The target is a Sel1 repeat family protein from the methanotrophic gill symbiont of Bathymodiolus platifrons, and the sequence used may be a single domain of it.

Target sequence: MRAVDISLGEQGRAGVVQDTKEPWPLLRKAAEQGHASAQYNLGLMYANGQGIPQDYVMAHKYFNIAASSGVKKANKNRDSVATLMTASQIEKAQNLASEWMRTHAENQ

The binder is a 118-residue nanobody that starts as: QVQLQESGGGLVQAGGSLRLSCAASGSISGILLMGWYRQAPGKEREFVAAILSLDGIIYADSVKGRFTISRDNAKNTVYLQMNSLKPEDTAVYYCAVIRILGGPKRYWGQGTQVTVSS

The site is mostly helical, taking in target P23, W24, L26, L27, Y40, N41, L44 and N48, bordered by loop residues such as T20, K21, E22 and Q50. Both chains are numbered sequentially, with no antibody scheme. All structures and mutation effects here come from computation, not measurement. Each round mutates the reference, the best design so far.

Round 1. Under I100→G and P104→R, both in CDR3, predicted affinity goes down. I100 packs against target N48, which glycine only grazes. R104 gives up proline's contact with N48, keeps target Q50 and hydrogen-bonds to the backbone of target G49. The new bond apparently does not cover the losses.

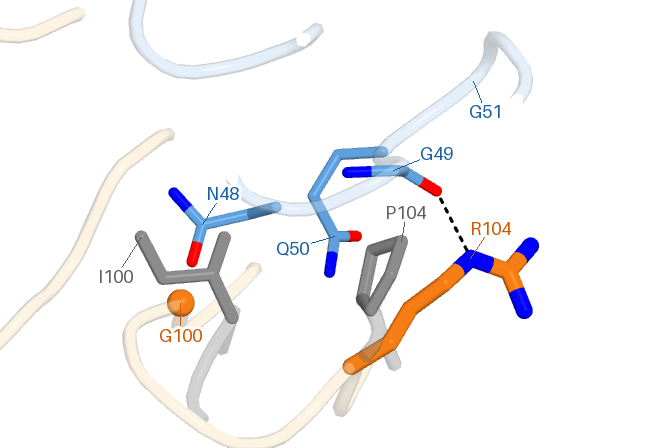
I100→G and P104→R near target N48, G49 and Q50, with old side chains gray, new ones orange and target residues blue. These views use one predicted model apiece and draw its polar contacts as dashes; the description keeps to bonds found in a majority of the models.

Round 2. Modelled affinity after S53→I in CDR2 stands far below that of the reference. Serine sits against target Y40, and its backbone hydrogen-bonds to target N41. The variant cannot be placed reliably, so crowding by the branched side chain is only a guess.

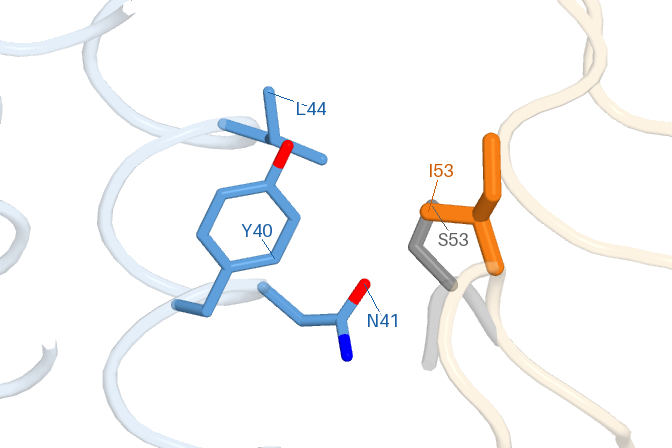
S53→I, laid onto the earlier pose, beside target Y40, N41 and L44.

Round 3. Predicted binding after I98→T and R106→L in CDR3 is far worse than that of the reference. I98 touches target W24 and Q50, whereas threonine hydrogen-bonds to Q50 and leaves W24. Leucine cannot form R106's salt bridge with target E22. That lost charge pair is a plausible cause, though neither mutation is isolated.

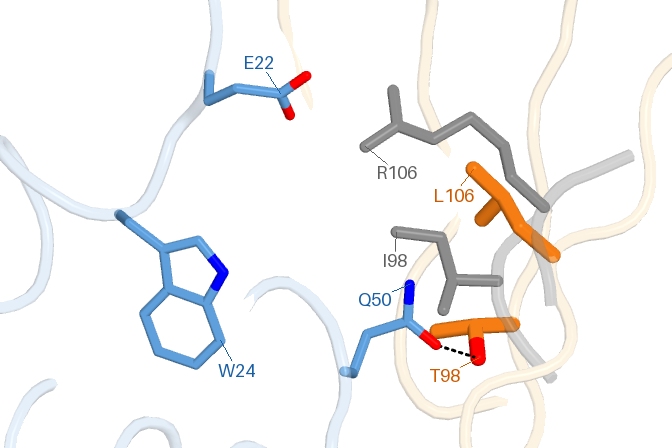
I98→T and R106→L with target E22, W24 and Q50.

Round 4. S53→Y is a large predicted regression. An aromatic ring replaces the serine beside target Y40 and N41, and again no trustworthy pose emerges. Two bulky substitutions now suggest there is little room here.

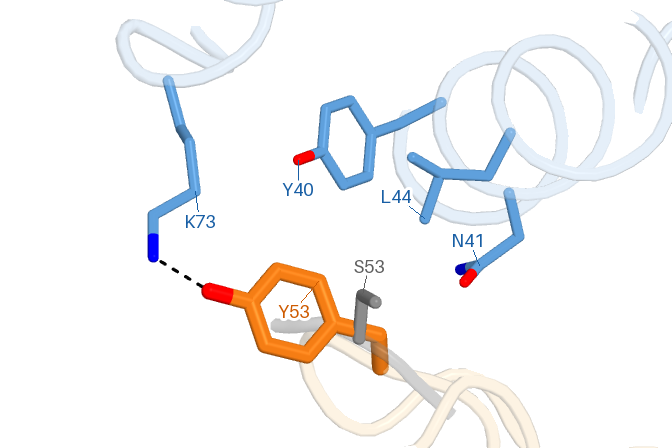
S53→Y beside target Y40, N41, L44 and K73.

Round 5. Expected binding after I98→Y and I100→L is sharply reduced. The two isoleucines cover target W24, Q50 and N48. Their replacements leave the pose uncertain, so there are no contacts to explain the drop.

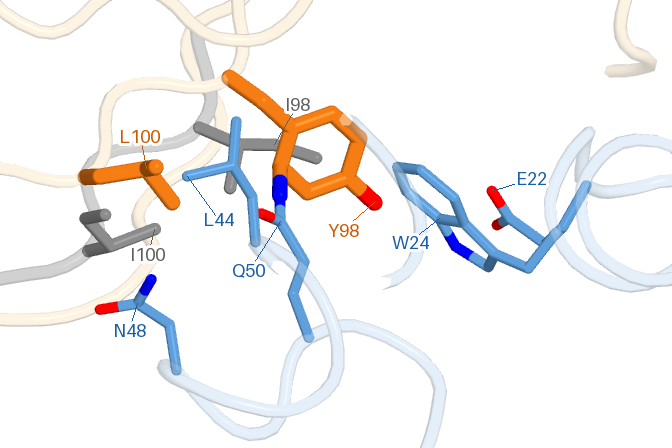
I98→Y and I100→L with target W24, L44, N48 and Q50.

Round 6. For predicted binding, I98→D is beneficial. Aspartate trades packing on target W24 and Q50 for a hydrogen bond to Q50, while binder L32 shifts from target L44 to N48. A carboxylate accepts hydrogen bonds well and probably suits the glutamine amide better than a hydrocarbon does. D98 enters the reference.

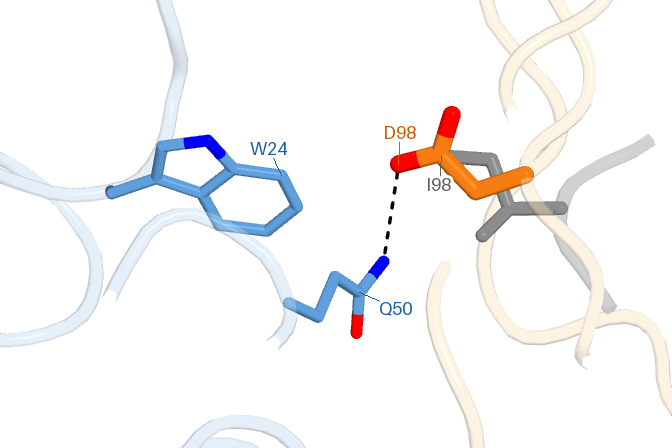
I98→D with target W24 and Q50.

Round 7. Under L32→Q in CDR1 and G56→E in CDR2, modelled affinity goes up. Where leucine rests on target N48 and Q50, glutamine hydrogen-bonds to target N41 and Q50. Glycine hardly reaches the target, but glutamate hydrogen-bonds to target S37 and packs against it and A38. Both add polar pairings, either could drive the gain, and both are carried forward.

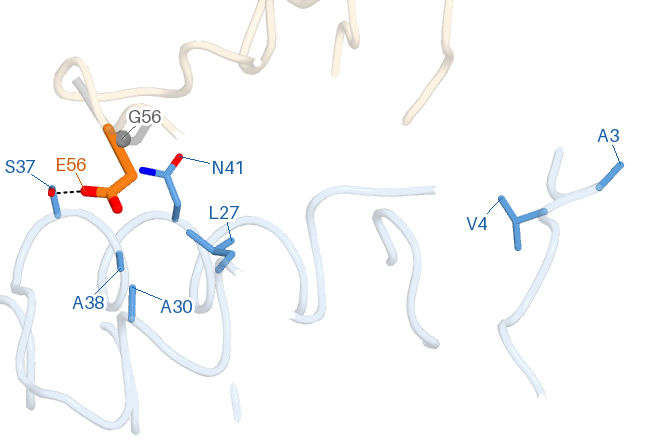
G56→E among target L27, A30, S37 and A38.

Round 8. Predicted affinity after L33→N in CDR1 stands far below that of the reference. Leucine lies against target W24, while asparagine only brushes target N41 and Q50. The pose moves, breaking the bonds from binder Q32 to N41 and from binder D98 to Q50. The nonpolar contact may hold these polar neighbours in register.

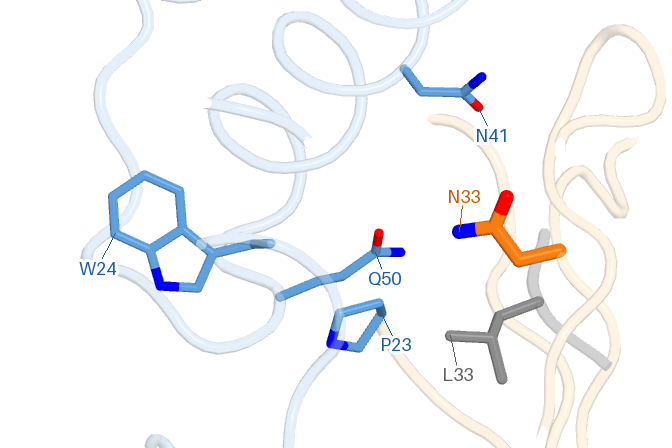
L33→N with target P23, W24, N41 and Q50.

Round 9. Computed binding after I58→L in CDR2 and P104→S is better than that of the reference. L58 keeps target L26 and L27 but releases P23. S104 stays against target Q50 and forms a backbone-to-backbone hydrogen bond with target N48. Unlike proline, serine has a backbone NH to donate, which may contribute, though the mutations are not separated. Both join the reference.

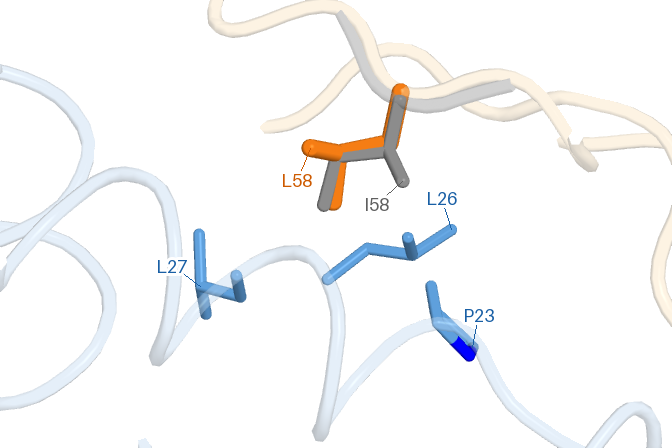
I58→L with target P23, L26 and L27.

Round 10. Q32→H with D98→E is a predicted regression. Histidine retains the hydrogen bonds to target N41 and Q50 and adds packing on N41 and L44. Glutamate keeps the Q50 bond and also reaches target W24. The contacts look richer and do not account for the decline.

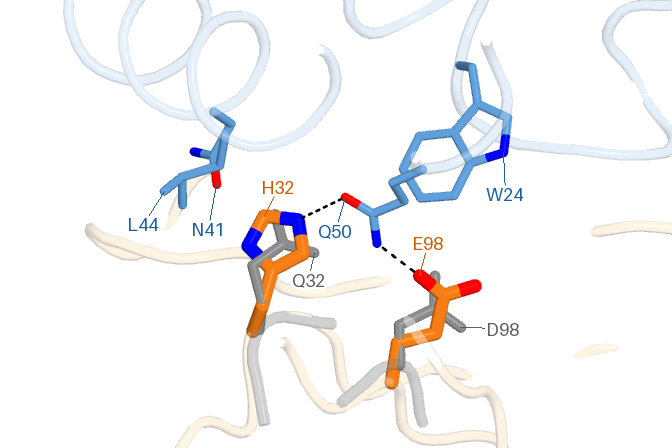
Q32→H and D98→E with target W24, N41, L44 and Q50.

Round 11. Expected binding after Y59→K in CDR2 and I100→N is greatly reduced. Position 59 only skims target L26 either way. I100 now packs on target L44 and N48, and asparagine keeps only N48. Binder Q32 swaps its two hydrogen bonds for one to N48, and binder D98 loses target Q50. Losing nonpolar cover over L44 may unsettle this network, although K59 could share the blame.

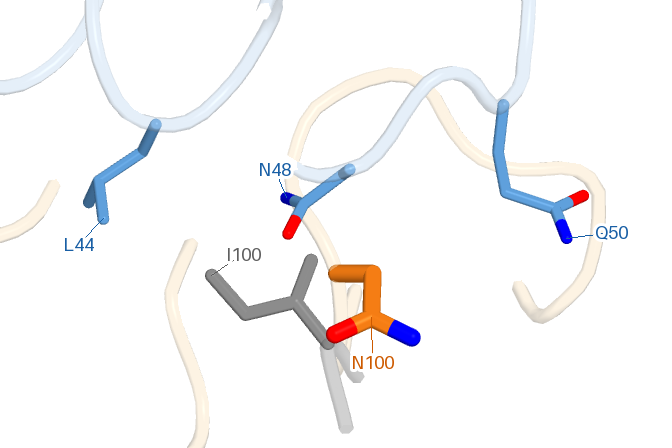
I100→N with target L44, N48 and Q50.

Round 12. For modelled binding, S53→T with D98→Y is harmful. Threonine keeps the backbone bond to target N41 and adds another hydrogen bond to it, but loses target Y40. Tyrosine leans on target Q50 without aspartate's hydrogen bond. Either loss could matter.

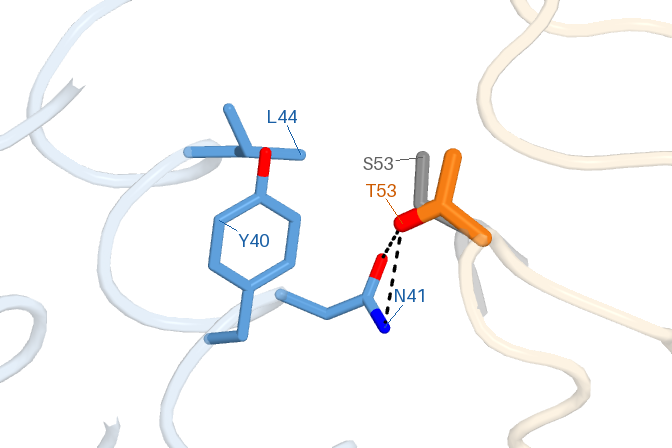
S53→T with target Y40, N41 and L44.

Round 13. Under L33→I, predicted affinity falls steeply. Isoleucine still meets target W24 and adds M45, yet binder Q32 loses both hydrogen bonds and framework Y37 loses its bond to target E22. Being nonpolar is not enough here, perhaps because branching close to the backbone displaces the neighbours.

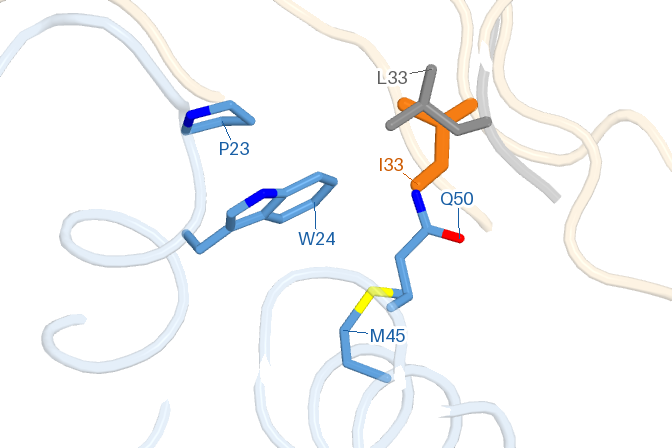
L33→I with target P23, W24, M45 and Q50.

Round 14. Computed affinity after I100→G alone stands below that of the reference. Packing on target L44 and N48 shrinks to a faint touch of N48, and binder Q32 again loses both bonds. This supports the idea that isoleucine's bulk braces the polar contacts nearby.

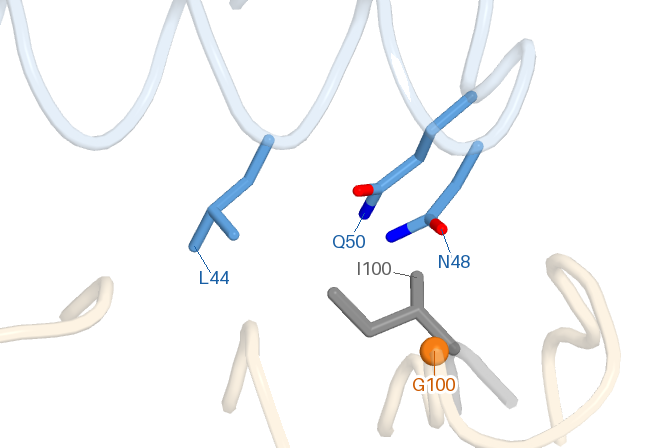
I100→G with target L44, N48 and Q50.

Round 15. Predicted binding after D98→S is worse than that of the reference. Serine makes no lasting contact and is probably too short to bond with target Q50. Binder Q32 loses its hydrogen bonds and I100 leaves target L44. New packing by binder L101 on target W24, N41 and M45 does not compensate.

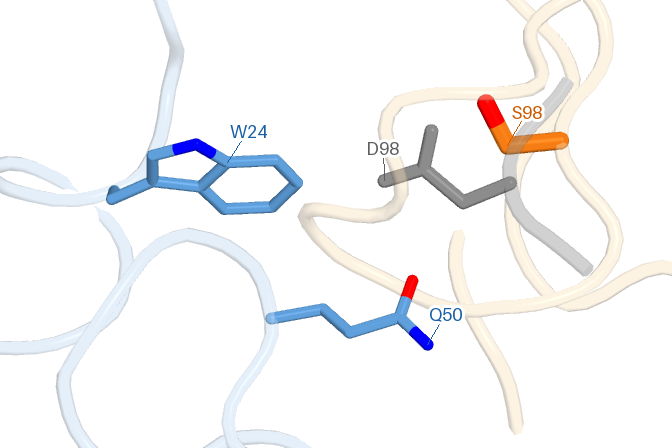
D98→S with target W24 and Q50.

Round 16. G103→R with S104→Y, both in CDR3, brings no clear predicted change, so the reference stays. G103 barely meets target N48, and arginine finds no steady partner. Tyrosine keeps target Q50 but drops the backbone bond to N48, suggesting that this bond is dispensable.

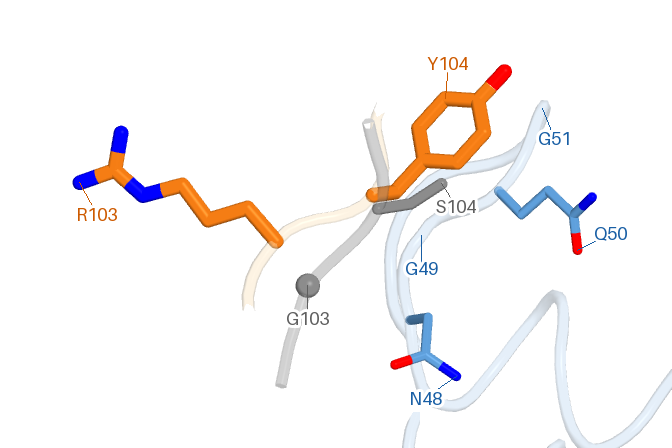
G103→R and S104→Y near target N48, G49 and Q50.

Round 17. Expected binding after D98→E and L101→M in CDR3 is essentially unchanged, and neither is kept. Glutamate preserves the hydrogen bond to target Q50, and position 101 has no stable contact before or after. Either acid seems to serve, which points to H32 as the likelier liability in round 10.

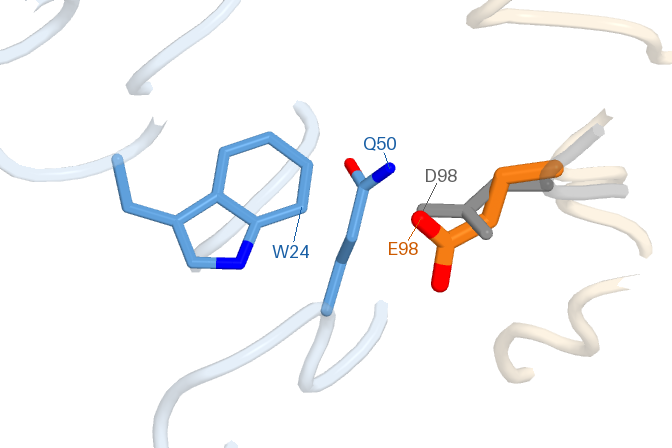
D98→E with target W24 and Q50.

Round 18. For modelled binding, L33→M is inconsequential, and leucine stays. Firm packing on target W24 gives way to light touches of P23, W24 and Q50, but the surrounding hydrogen bonds survive. A flexible nonpolar chain may fill the space without disturbing them.

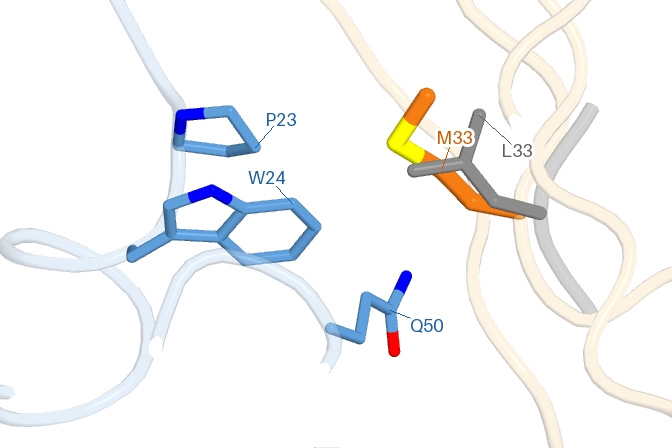
L33→M with target P23, W24 and Q50.

Round 19. Under L33→N, now on the updated reference, predicted affinity goes down. Asparagine only grazes target W24, N41 and Q50. Binder Q32 loses its bond to N41, and binder I100 slips off target L44. A short polar side chain again seems a poor substitute for leucine against the tryptophan.

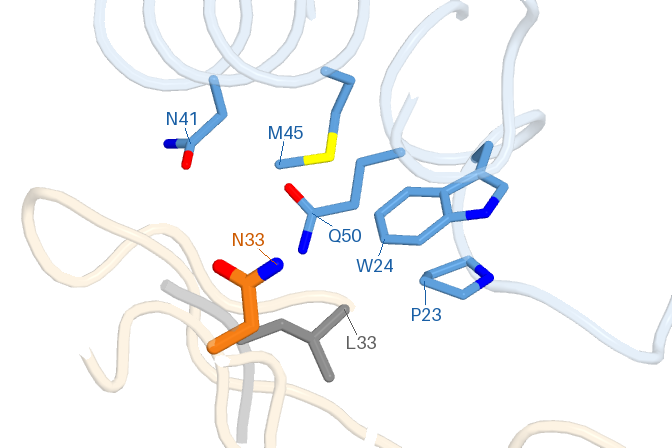
L33→N with target W24, N41, M45 and Q50.

The best design overall is that of round 9, carrying L32→Q, G56→E, I58→L, I98→D and P104→S. Its interface is confidently modelled, and it is predicted to bind far better than the start.

Final sequence: QVQLQESGGGLVQAGGSLRLSCAASGSISGIQLMGWYRQAPGKEREFVAAILSLDEILYADSVKGRFTISRDNAKNTVYLQMNSLKPEDTAVYYCAVDRILGGSKRYWGQGTQVTVSS

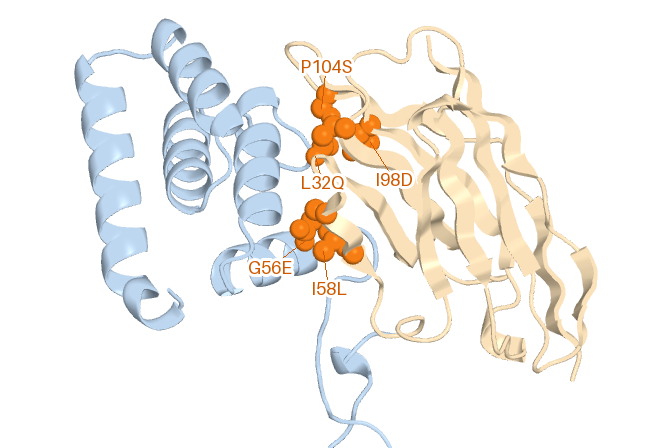
The final complex, with the target pale blue, the binder pale orange and side chains that differ from the start as orange spheres.

Against this target, the predictions favor a hydrogen-bond network braced by well-fitted nonpolar side chains. Binder Q32 bridges target N41 and Q50, and an acid at binder position 98 also engages Q50. Beside them, binder position 33 suits leucine or methionine near target W24, and I100 covers target L44 and N48. In CDR2, the models favor a small serine at 53 against target Y40 and N41. E56 on target S37 and L58 on target L26 and L27 belong to improved designs, though neither is tested alone. Binder positions 101, 103 and 104 appear more permissive.

Several unchanged binder residues complete the modelled interface. L52 packs on target L27 and N41, and L54 on target S37, Y40 and V71. Framework Y37, E44 and F47 hold the target's T20 to E22 loop, helped by R106's salt bridge to E22.

The predictions argue against bulk at binder position 53, asparagine or isoleucine at 33, glycine at 100 and serine at 98. Paired mutations also cast doubt on histidine at 32, tyrosine at 98, asparagine at 100 and losing the charge at 106. Added contacts are a poor guide when they cost the hydrogen bonds to target N41 and Q50.